The target was the CMP/dCMP deaminase zinc-binding protein from Haliscomenobacter.

Target sequence: MLNSSLHPFFLRCHELAATSAELGNPPVGAVLIRDGLIIAEGLELARSSGDVTRHAEIEAIRAAVHILKTSDLSDCELITTHEPCVMCAYAIRHYRIRRVVYELAVPTVGGVSSKFPVLSDPTFWEARPVPEIHLGF

Starting sequence of the 88-residue minibinder: MLSLEERFRKLAEEMPFGPFFYVNIILRVVARKYGEEKAEELLAIAEDEDLTGREKAEKIYEYLPEDLRELLEPYKDDPRFDERDPRQ

The two are predicted to dock like this:
């Protein structure tokens, strides 16, 4: 059930990741979902733009905030190819994104599996909820 | 006869495992960078029902252009890719 409902979103993330790589960036792609529909997409652009903050997840979140005209993304889910890093984890918590799904762990700087569990640790930022977190399908 | 894009989608749906997730991305890059004929050669390996998933990954790795082989390396044997943020 979870796998079949998420396949189209991961397929789109695959396409975005390939585009990111074609543009000279790491092959990362992300989408933000609301009510079962993709409302925003993100390419990884950090390397080609020279702006370290232009991760696929940040790009998708920025676009969603612009489109929805709100800083409250609690009705949204983030689907991404790679575990969000600590920077993206902060943004995910800040905007209250309800759920995060990714396929590849990033234990060096990932917000779940690294020594800095910014995404998954409820204790340091009580005002910002921990999302539901899923590794793959 | 399926288009190349339809074949990529079918592969992703049938083999959504970690190594094949990334292999699918790499094959799309092959199509865009090295042309569709090269991508079709590698897709034929991925679509070969007589090969195990490991055998597919190993053969695809062997036949990939050198620059793209480096992208697949962390997933082939060891997730050492996870020790380096791909966004660095």
């Amino acid at each position: 059930m979870l796998n079949s409902s998420l396949h189209p979103f991961f397929l789109r993330c695959h396409e975005l990741a390939a585009t990111s790589a074609e543009l000279g960036n790491p092959p990362v792609g992300a989408v933000l979902i609301r009510d079962g529909l993709i409302i925003a997409e993100g390419l990884e652009l950090a390397r080609s733009s020279g702006d370290v903050t232009r991760h696929a997840e940040i790009e998708a979140i920025r676009a969603a905030v612009h489109i929805l005209k709100t800083s409250d993304l609690s009705d949204c889910e983030l689907i991404t190819t790679h575990e969000p890093c600590v920077m993206c984890a902060y943004a995910i918590r800040h905007y209250r994104i309800r759920r995060v799904v990714y396929e590849l762990a990033v234990p060096t700087v990932g917000g779940v599996s690294s020594k800095f569990p910014v995404l998954s640790d409820p204790t340091f930022w009580e005002a910002r909820p921990v999302p539901e977190i899923h590794l793959g399908f | 006869m399926l288009s190349l894009e339809e074949r990529f989608r079918k592969l992703a749906e049938e083999m959504p495992f970690g190594p094949f997730f990334y292999v699918n991305i790499i094959l799309r890059v092959v199509a865009r960078k090295y042309g569709e004929e090269k991508a079709e050669e590698l897709l034929a390996i991925a679509e070969d029902e007589d090969l195990t998933g490991r055998e597919k990954a190993e053969k695809i790795y062997e036949y990939l252009p050198e620059d793209l082989r480096e992208l697949l390396e962390p997933y082939k044997d060891d997730p050492r890719f996870d020790e380096r943020d791909p966004r660095q």

All structures and binding outcomes described here were computed predictions, and none was measured experimentally.

The first round introduced F21H and I25P into helix 2 of the binder and D82E into a loop, and the variant ranked worse than the starting design, which remained the parent sequence. Neither design was placed on the target with confidence, so no contact could account for the difference. Proline lacks the backbone amide hydrogen that a helix uses for hydrogen bonding, and I25P may have disturbed helix 2.

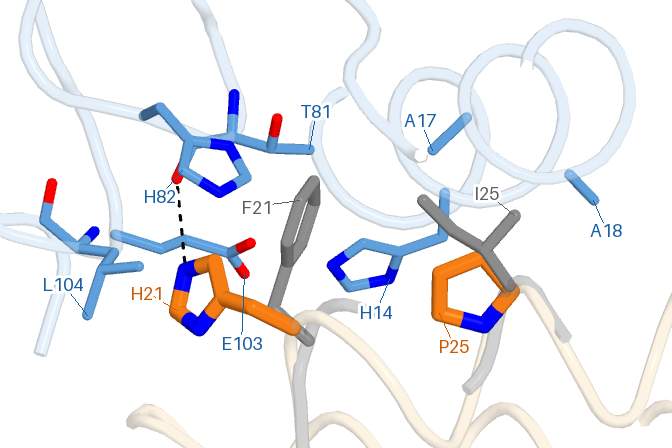
F21H and I25P are shown with the old binder laid onto the new pose, old side chains in gray, new ones in orange, and target residues including H14, T81 and E103 in blue. The close-ups each come from a single predicted structure, whose polar contacts are dashed; some don't hold up in repeat predictions, and the text doesn't count them.

Round 2 combined the loop replacements P16F and P86Y with Y75S in helix 5, and was predicted to bind worse. No reliable pose emerged to explain this. Exchanging two prolines for aromatic residues could have loosened the loops, while serine removed a ring from the helix.

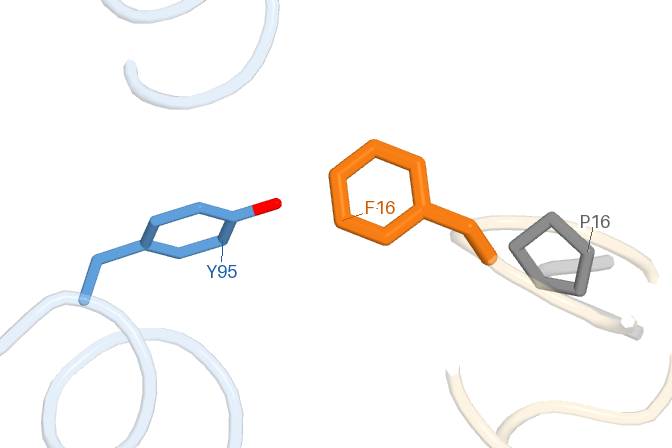
P16F is shown near target Y95, with the old binder superposed on the new pose.

In round 3, F21T in helix 2, E40A in helix 3 and D67Q in helix 5 left the ranking essentially unchanged, and were not carried forward. A phenyl ring gave way to a small hydroxyl-bearing side chain and two negative charges were removed, but the binder's position remained uncertain.

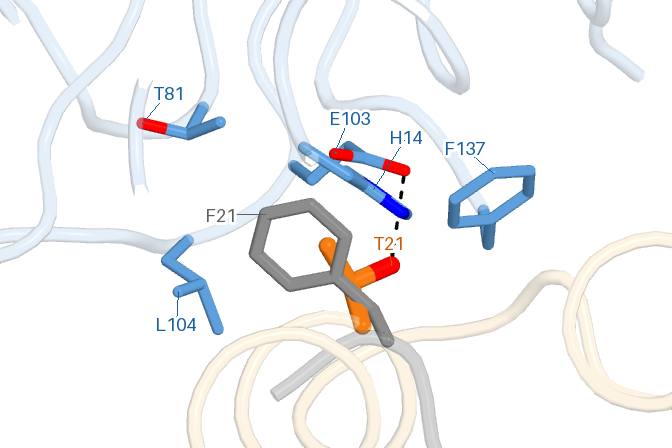
F21T is shown among target H14, T81, E103, L104 and F137.

Round 4 paired A12L in helix 1 with D85L in a loop and ranked about level with the parent sequence, which was retained. Both leucines added hydrophobic surface without giving the binder a well-defined site.

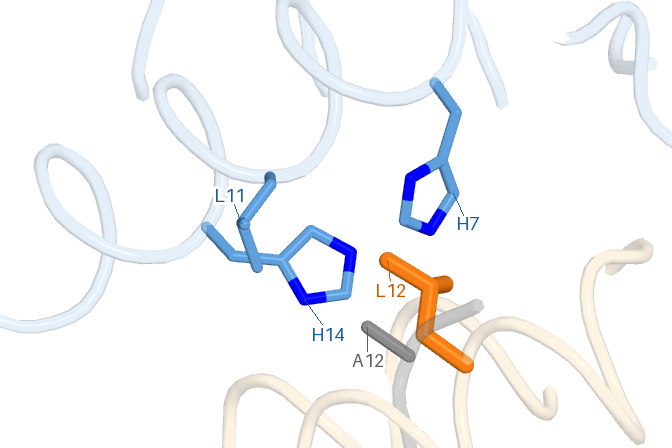
A12L appears beside target H7, L11 and H14.

With F21L in helix 2 and the loop replacements R84D and P86K, round 5 ranked worse. Leucine kept binder position 21 hydrophobic, whereas the loop underwent a charge reversal and exchanged a proline for lysine. There were no dependable contacts to distinguish these effects.

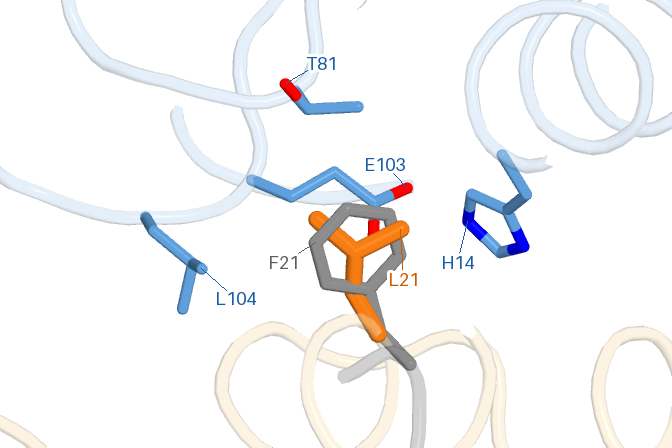
F21L is drawn with target H14, T81, E103 and L104.

Round 6 made R32L in helix 2 and P86I in a loop, and predicted binding worsened. Both replacements installed aliphatic side chains, the first at the cost of a charged hydrogen-bond donor. The pose was again unresolved, leaving the cause open.

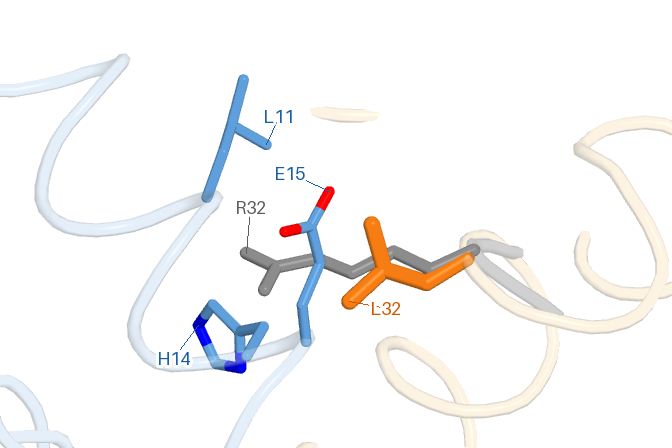
R32L is shown by target L11, H14 and E15, with the old binder overlaid on the new pose.

The round 7 variant carried A12F in helix 1, R28F in helix 2 and E83L in a loop, and it ranked below the parent sequence. It was more hydrophobic and had lost two charged residues, yet it still lacked a convincing placement on the target.

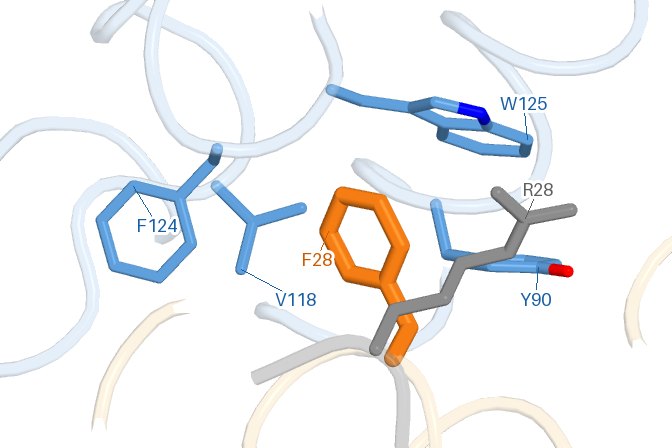
R28F is shown with target Y90, V118, F124 and W125, the old binder being laid onto the new pose.

In round 8, R32V in helix 2 and the loop replacements F81D and D82E gave a design predicted to bind worse. No trustworthy contacts were available. Valine is less favorable in helices than arginine, and aspartate is a poor substitute for an aromatic ring, so the binder's own fold may have suffered.

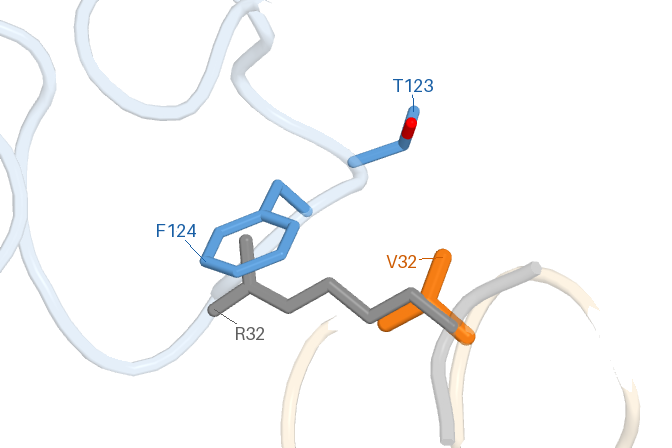
R32V appears near target T123 and F124, with the old binder superposed on the new pose.

Round 9 tested R28N in helix 2 with Y75I in helix 5 and ranked worse. A long cationic side chain became a short neutral amide, and a phenol became a branched hydrocarbon. The modelled complex was too uncertain to show which change mattered.

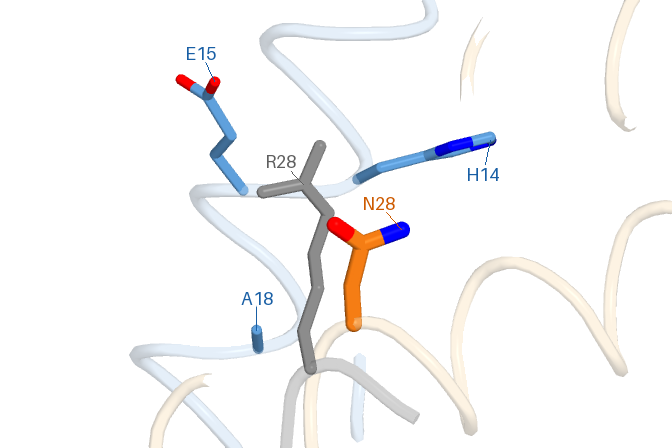
R28N is drawn beside target H14, E15 and A18.

F21E in helix 2, Y75F in helix 5 and F81Q in a loop together lowered the ranking in round 10. Two phenylalanines became charged or polar, and the tyrosine lost only its hydroxyl. A loss of hydrophobic packing was plausible, although there was no settled pose to support it.

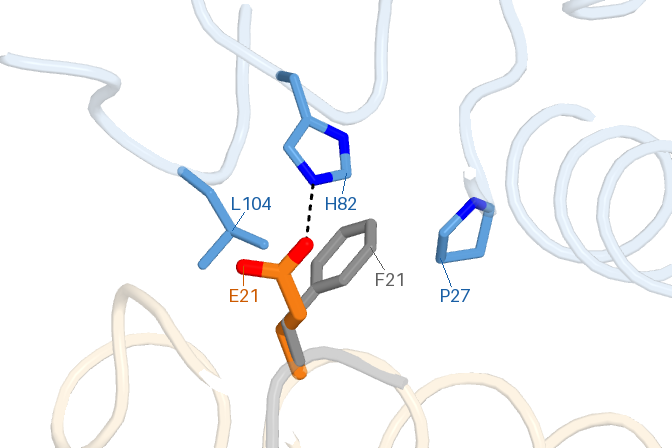
F21E is shown with target P27, H82 and L104, with the old binder overlaid on the new pose.

Round 11 joined R28M in helix 2 to E83Y in a loop, and the result was predicted to bind worse. Removing opposite charges preserved the net charge while making the binder less polar, but its contacts remained undefined.

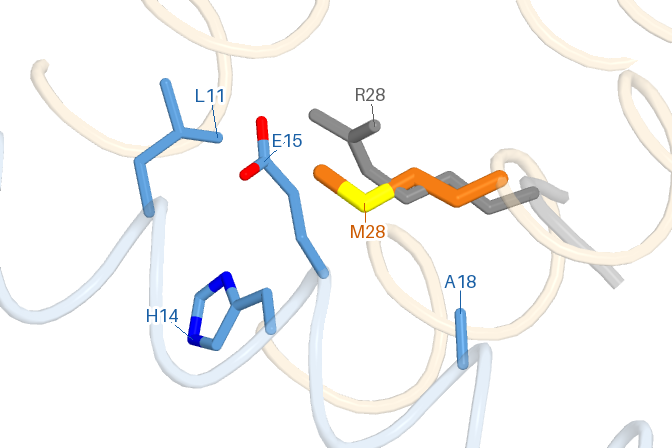
R28M appears alongside target L11, H14, E15 and A18.

In round 12, R9K in helix 1 and R28F in helix 2 also ranked worse, again without a reliable pose. Because arginine to lysine is a conservative exchange, and every variant lacking binder R28 had so far fared worse, the loss of R28 seemed the likelier cause, though it was not isolated.

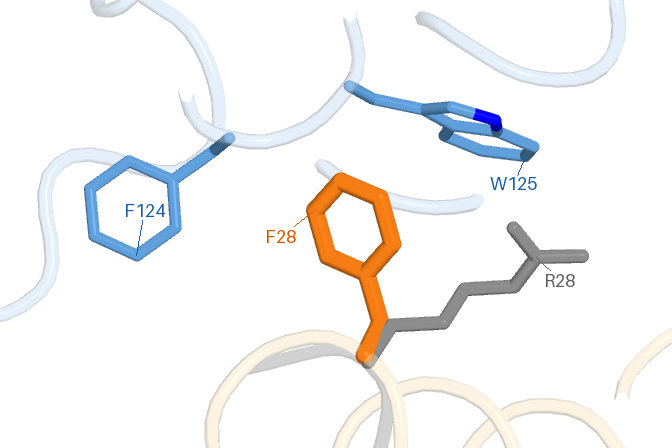
R28F is shown near target F124 and W125, with the old binder laid onto the new pose.

Round 13 introduced E13Q in helix 1 and F21Y in helix 2, and fell below the parent sequence. The chemical changes were modest, an acid converted to its amide and a hydroxyl added to a ring, and the uncertain placement offered no explanation.

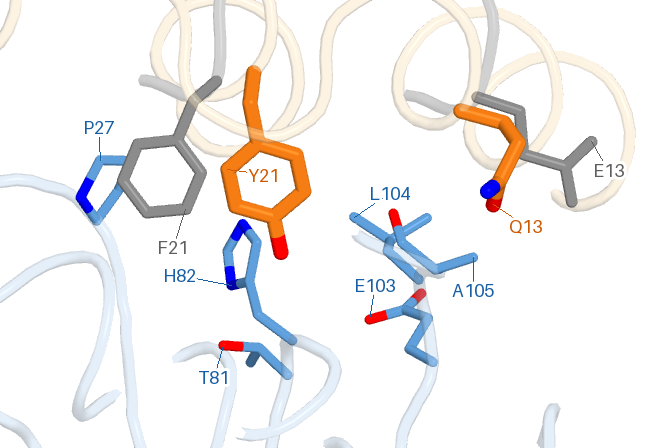
F21Y and E13Q are shown with target residues including P27, H82, E103 and L104, the old binder being superposed on the new pose.

For round 14, which placed R28V and V29L in helix 2 and P86E in a loop, the prediction was poorer binding. This fitted the earlier results for loss of binder R28, but the larger neighboring side chain or the new loop charge could also have contributed. No contacts could be assigned with confidence.

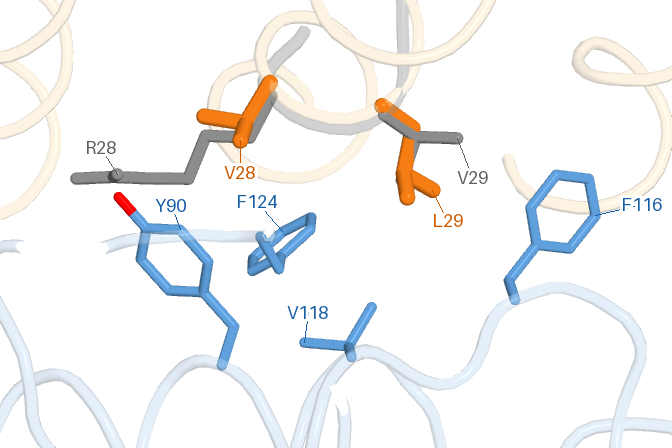
V29L and R28V are drawn with target Y90, F116, V118 and F124, with the old binder overlaid on the new pose.

Round 15 combined Y22R and I25A in helix 2 with Y75R in helix 5, and ranked worse, so the starting design was still the parent sequence. The variant traded aromatic and aliphatic bulk for positive charge and found no well-defined site.

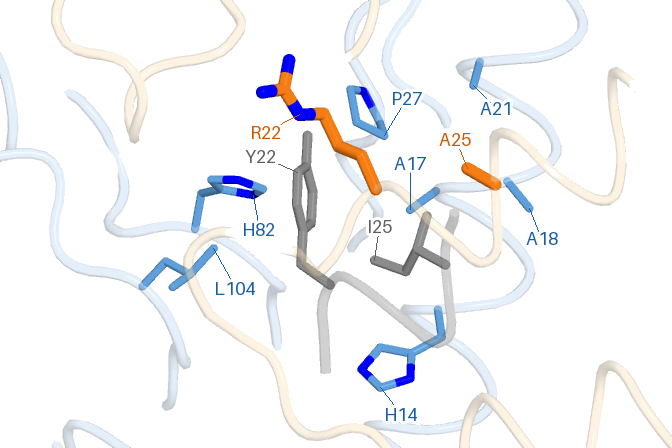
I25A and Y22R are shown among target residues including H14, A18, P27, H82 and L104.

In round 16, F21T and Y22V in helix 2 and D67Q in helix 5 ranked far better, and this variant became the parent sequence. Where the starting design had no reliable pose, this binder was confidently placed. Its T21 rested against target E103, V22 only grazed target P27, H82 and L104, and Q67 made no consistent contact with the target.

Round 3 had also contained F21T and D67Q, with E40A in place of Y22V, and had brought no gain. The comparison pointed to Y22V, perhaps acting together with T21, although E40A could have masked a benefit in the earlier variant. Since valine made so little contact, a reasonable inference was that removing the bulky tyrosine allowed helix 2 to settle against the target. The long arginine tried there in round 15 would not be expected to give the same relief.

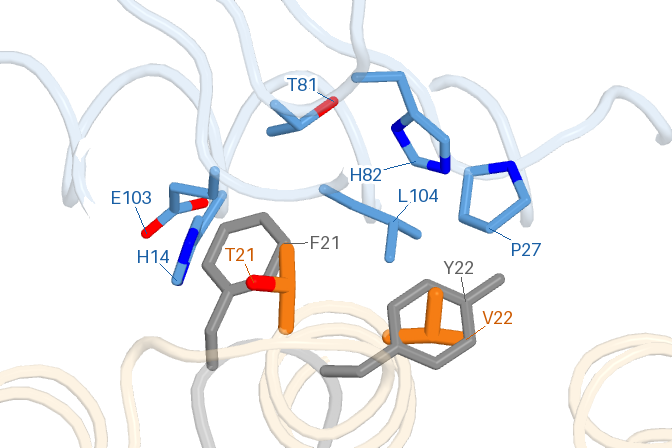
F21T and Y22V are shown with target H14, P27, T81, H82, E103 and L104.

Round 17 added F17S in a loop and L68V in helix 5, and was predicted to bind far worse, so neither replacement was kept. Binder residue 17 lay against target F137 both as phenylalanine and as serine, and residue 68 had no persistent target contact in either form. The pose shifted, however. In helix 1, binder R9 and E13 lost their packing against target L11 and H7, respectively. Binder F20 and T21 gained contact with target H14, T21 formed a hydrogen bond to target E103, and binder E5 moved away from the like charge of target E15, but these changes evidently did not compensate. Serine offers an aromatic partner much less surface than phenylalanine does, and valine may have altered packing within the binder, so either replacement could have been responsible.

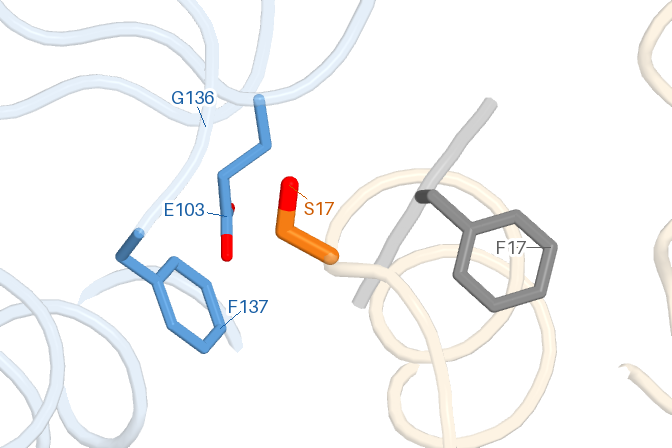
F17S is drawn with target E103, G136 and F137.

Round 18 introduced A12W in helix 1 and P16R in a loop into the round 16 design; it ranked better, and both were retained. Binder A12 had only brushed target M1, L11 and H14, whereas W12 packed against target L2, H7, F10, L11, H14 and E103 and formed a hydrogen bond to E103. Tryptophan suited this mixed surface, since its broad indole can cover nonpolar side chains while its NH donates to a carboxylate. Binder R16 lay against target F137, as the proline had, and binder T21 gained a hydrogen bond to target E103 and packing against L104. The contacts suggested A12W as the main contributor, although it was not tested alone. Leucine and phenylalanine, tried there earlier without gain, lack this donor, but they came with other replacements and on a different parent sequence.

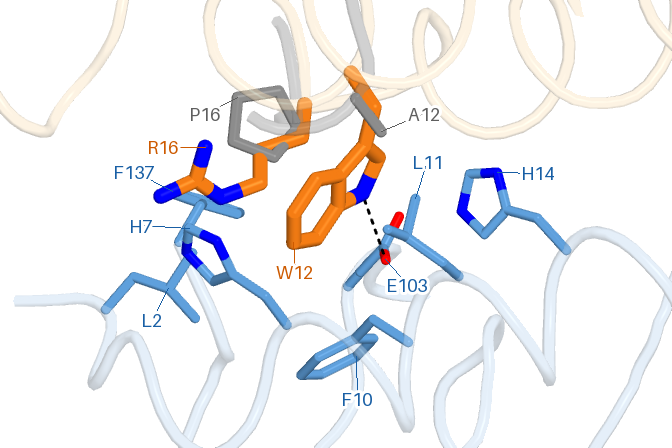
A12W and P16R are shown with target L2, H7, F10, L11, H14, E103 and F137.

The round 18 design was the best overall. It carried A12W, P16R, F21T, Y22V and D67Q, ranked far better than the starting design, and had a confidently predicted interface.

Final sequence: MLSLEERFRKLWEEMRFGPFTVVNIILRVVARKYGEEKAEELLAIAEDEDLTGREKAEKIYEYLPEQLRELLEPYKDDPRFDERDPRQ

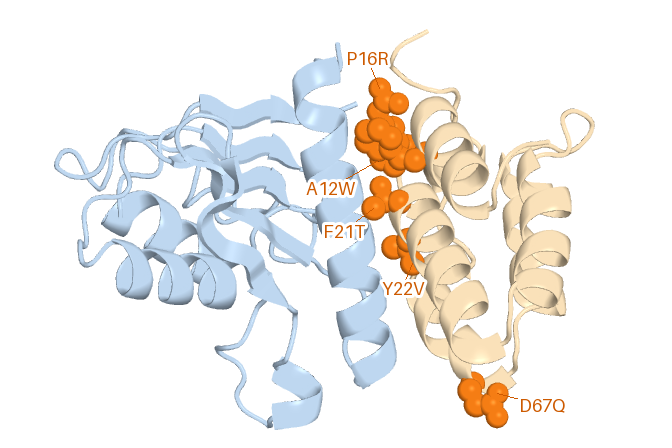
The whole final complex is shown with the target in pale blue, the binder in pale orange, and side chains that differ from the start as orange spheres.

Taken together, the predictions favored a large aromatic hydrogen-bond donor at binder position 12, reaching from target H7, F10, L11 and H14 to E103 and flanked by the long side chains of binder R9 and E13. In helix 2 they favored a small hydroxyl-bearing residue at 21, facing target E103, and a compact residue at 22. Aliphatic side chains suited the adjoining surface, where binder I25 met target H14, A17, A18, P27 and T81, and binder V29 met target A18. Binder L71 and Y75 extended the packing to target A21 and L104, while the binder's loop residues R16, F17, P86 and R87 gathered around target F137.

Long charged side chains completed the modelled interface. Binder R28 lay against target H14, and binder R32 formed a salt bridge with target E22 and hydrogen bonds to T19 and the backbone of E15. Binder K33 also contacted target E22, binder E70 paired with target R47, and binder R80 hydrogen-bonded to the backbone of target A105. The predictions disfavored variants that removed binder R28, R32, Y75 or P86, put proline or alanine at 25, or combined F17S with L68V. Since every round changed several residues, these cautions applied more firmly to the combinations than to any single replacement.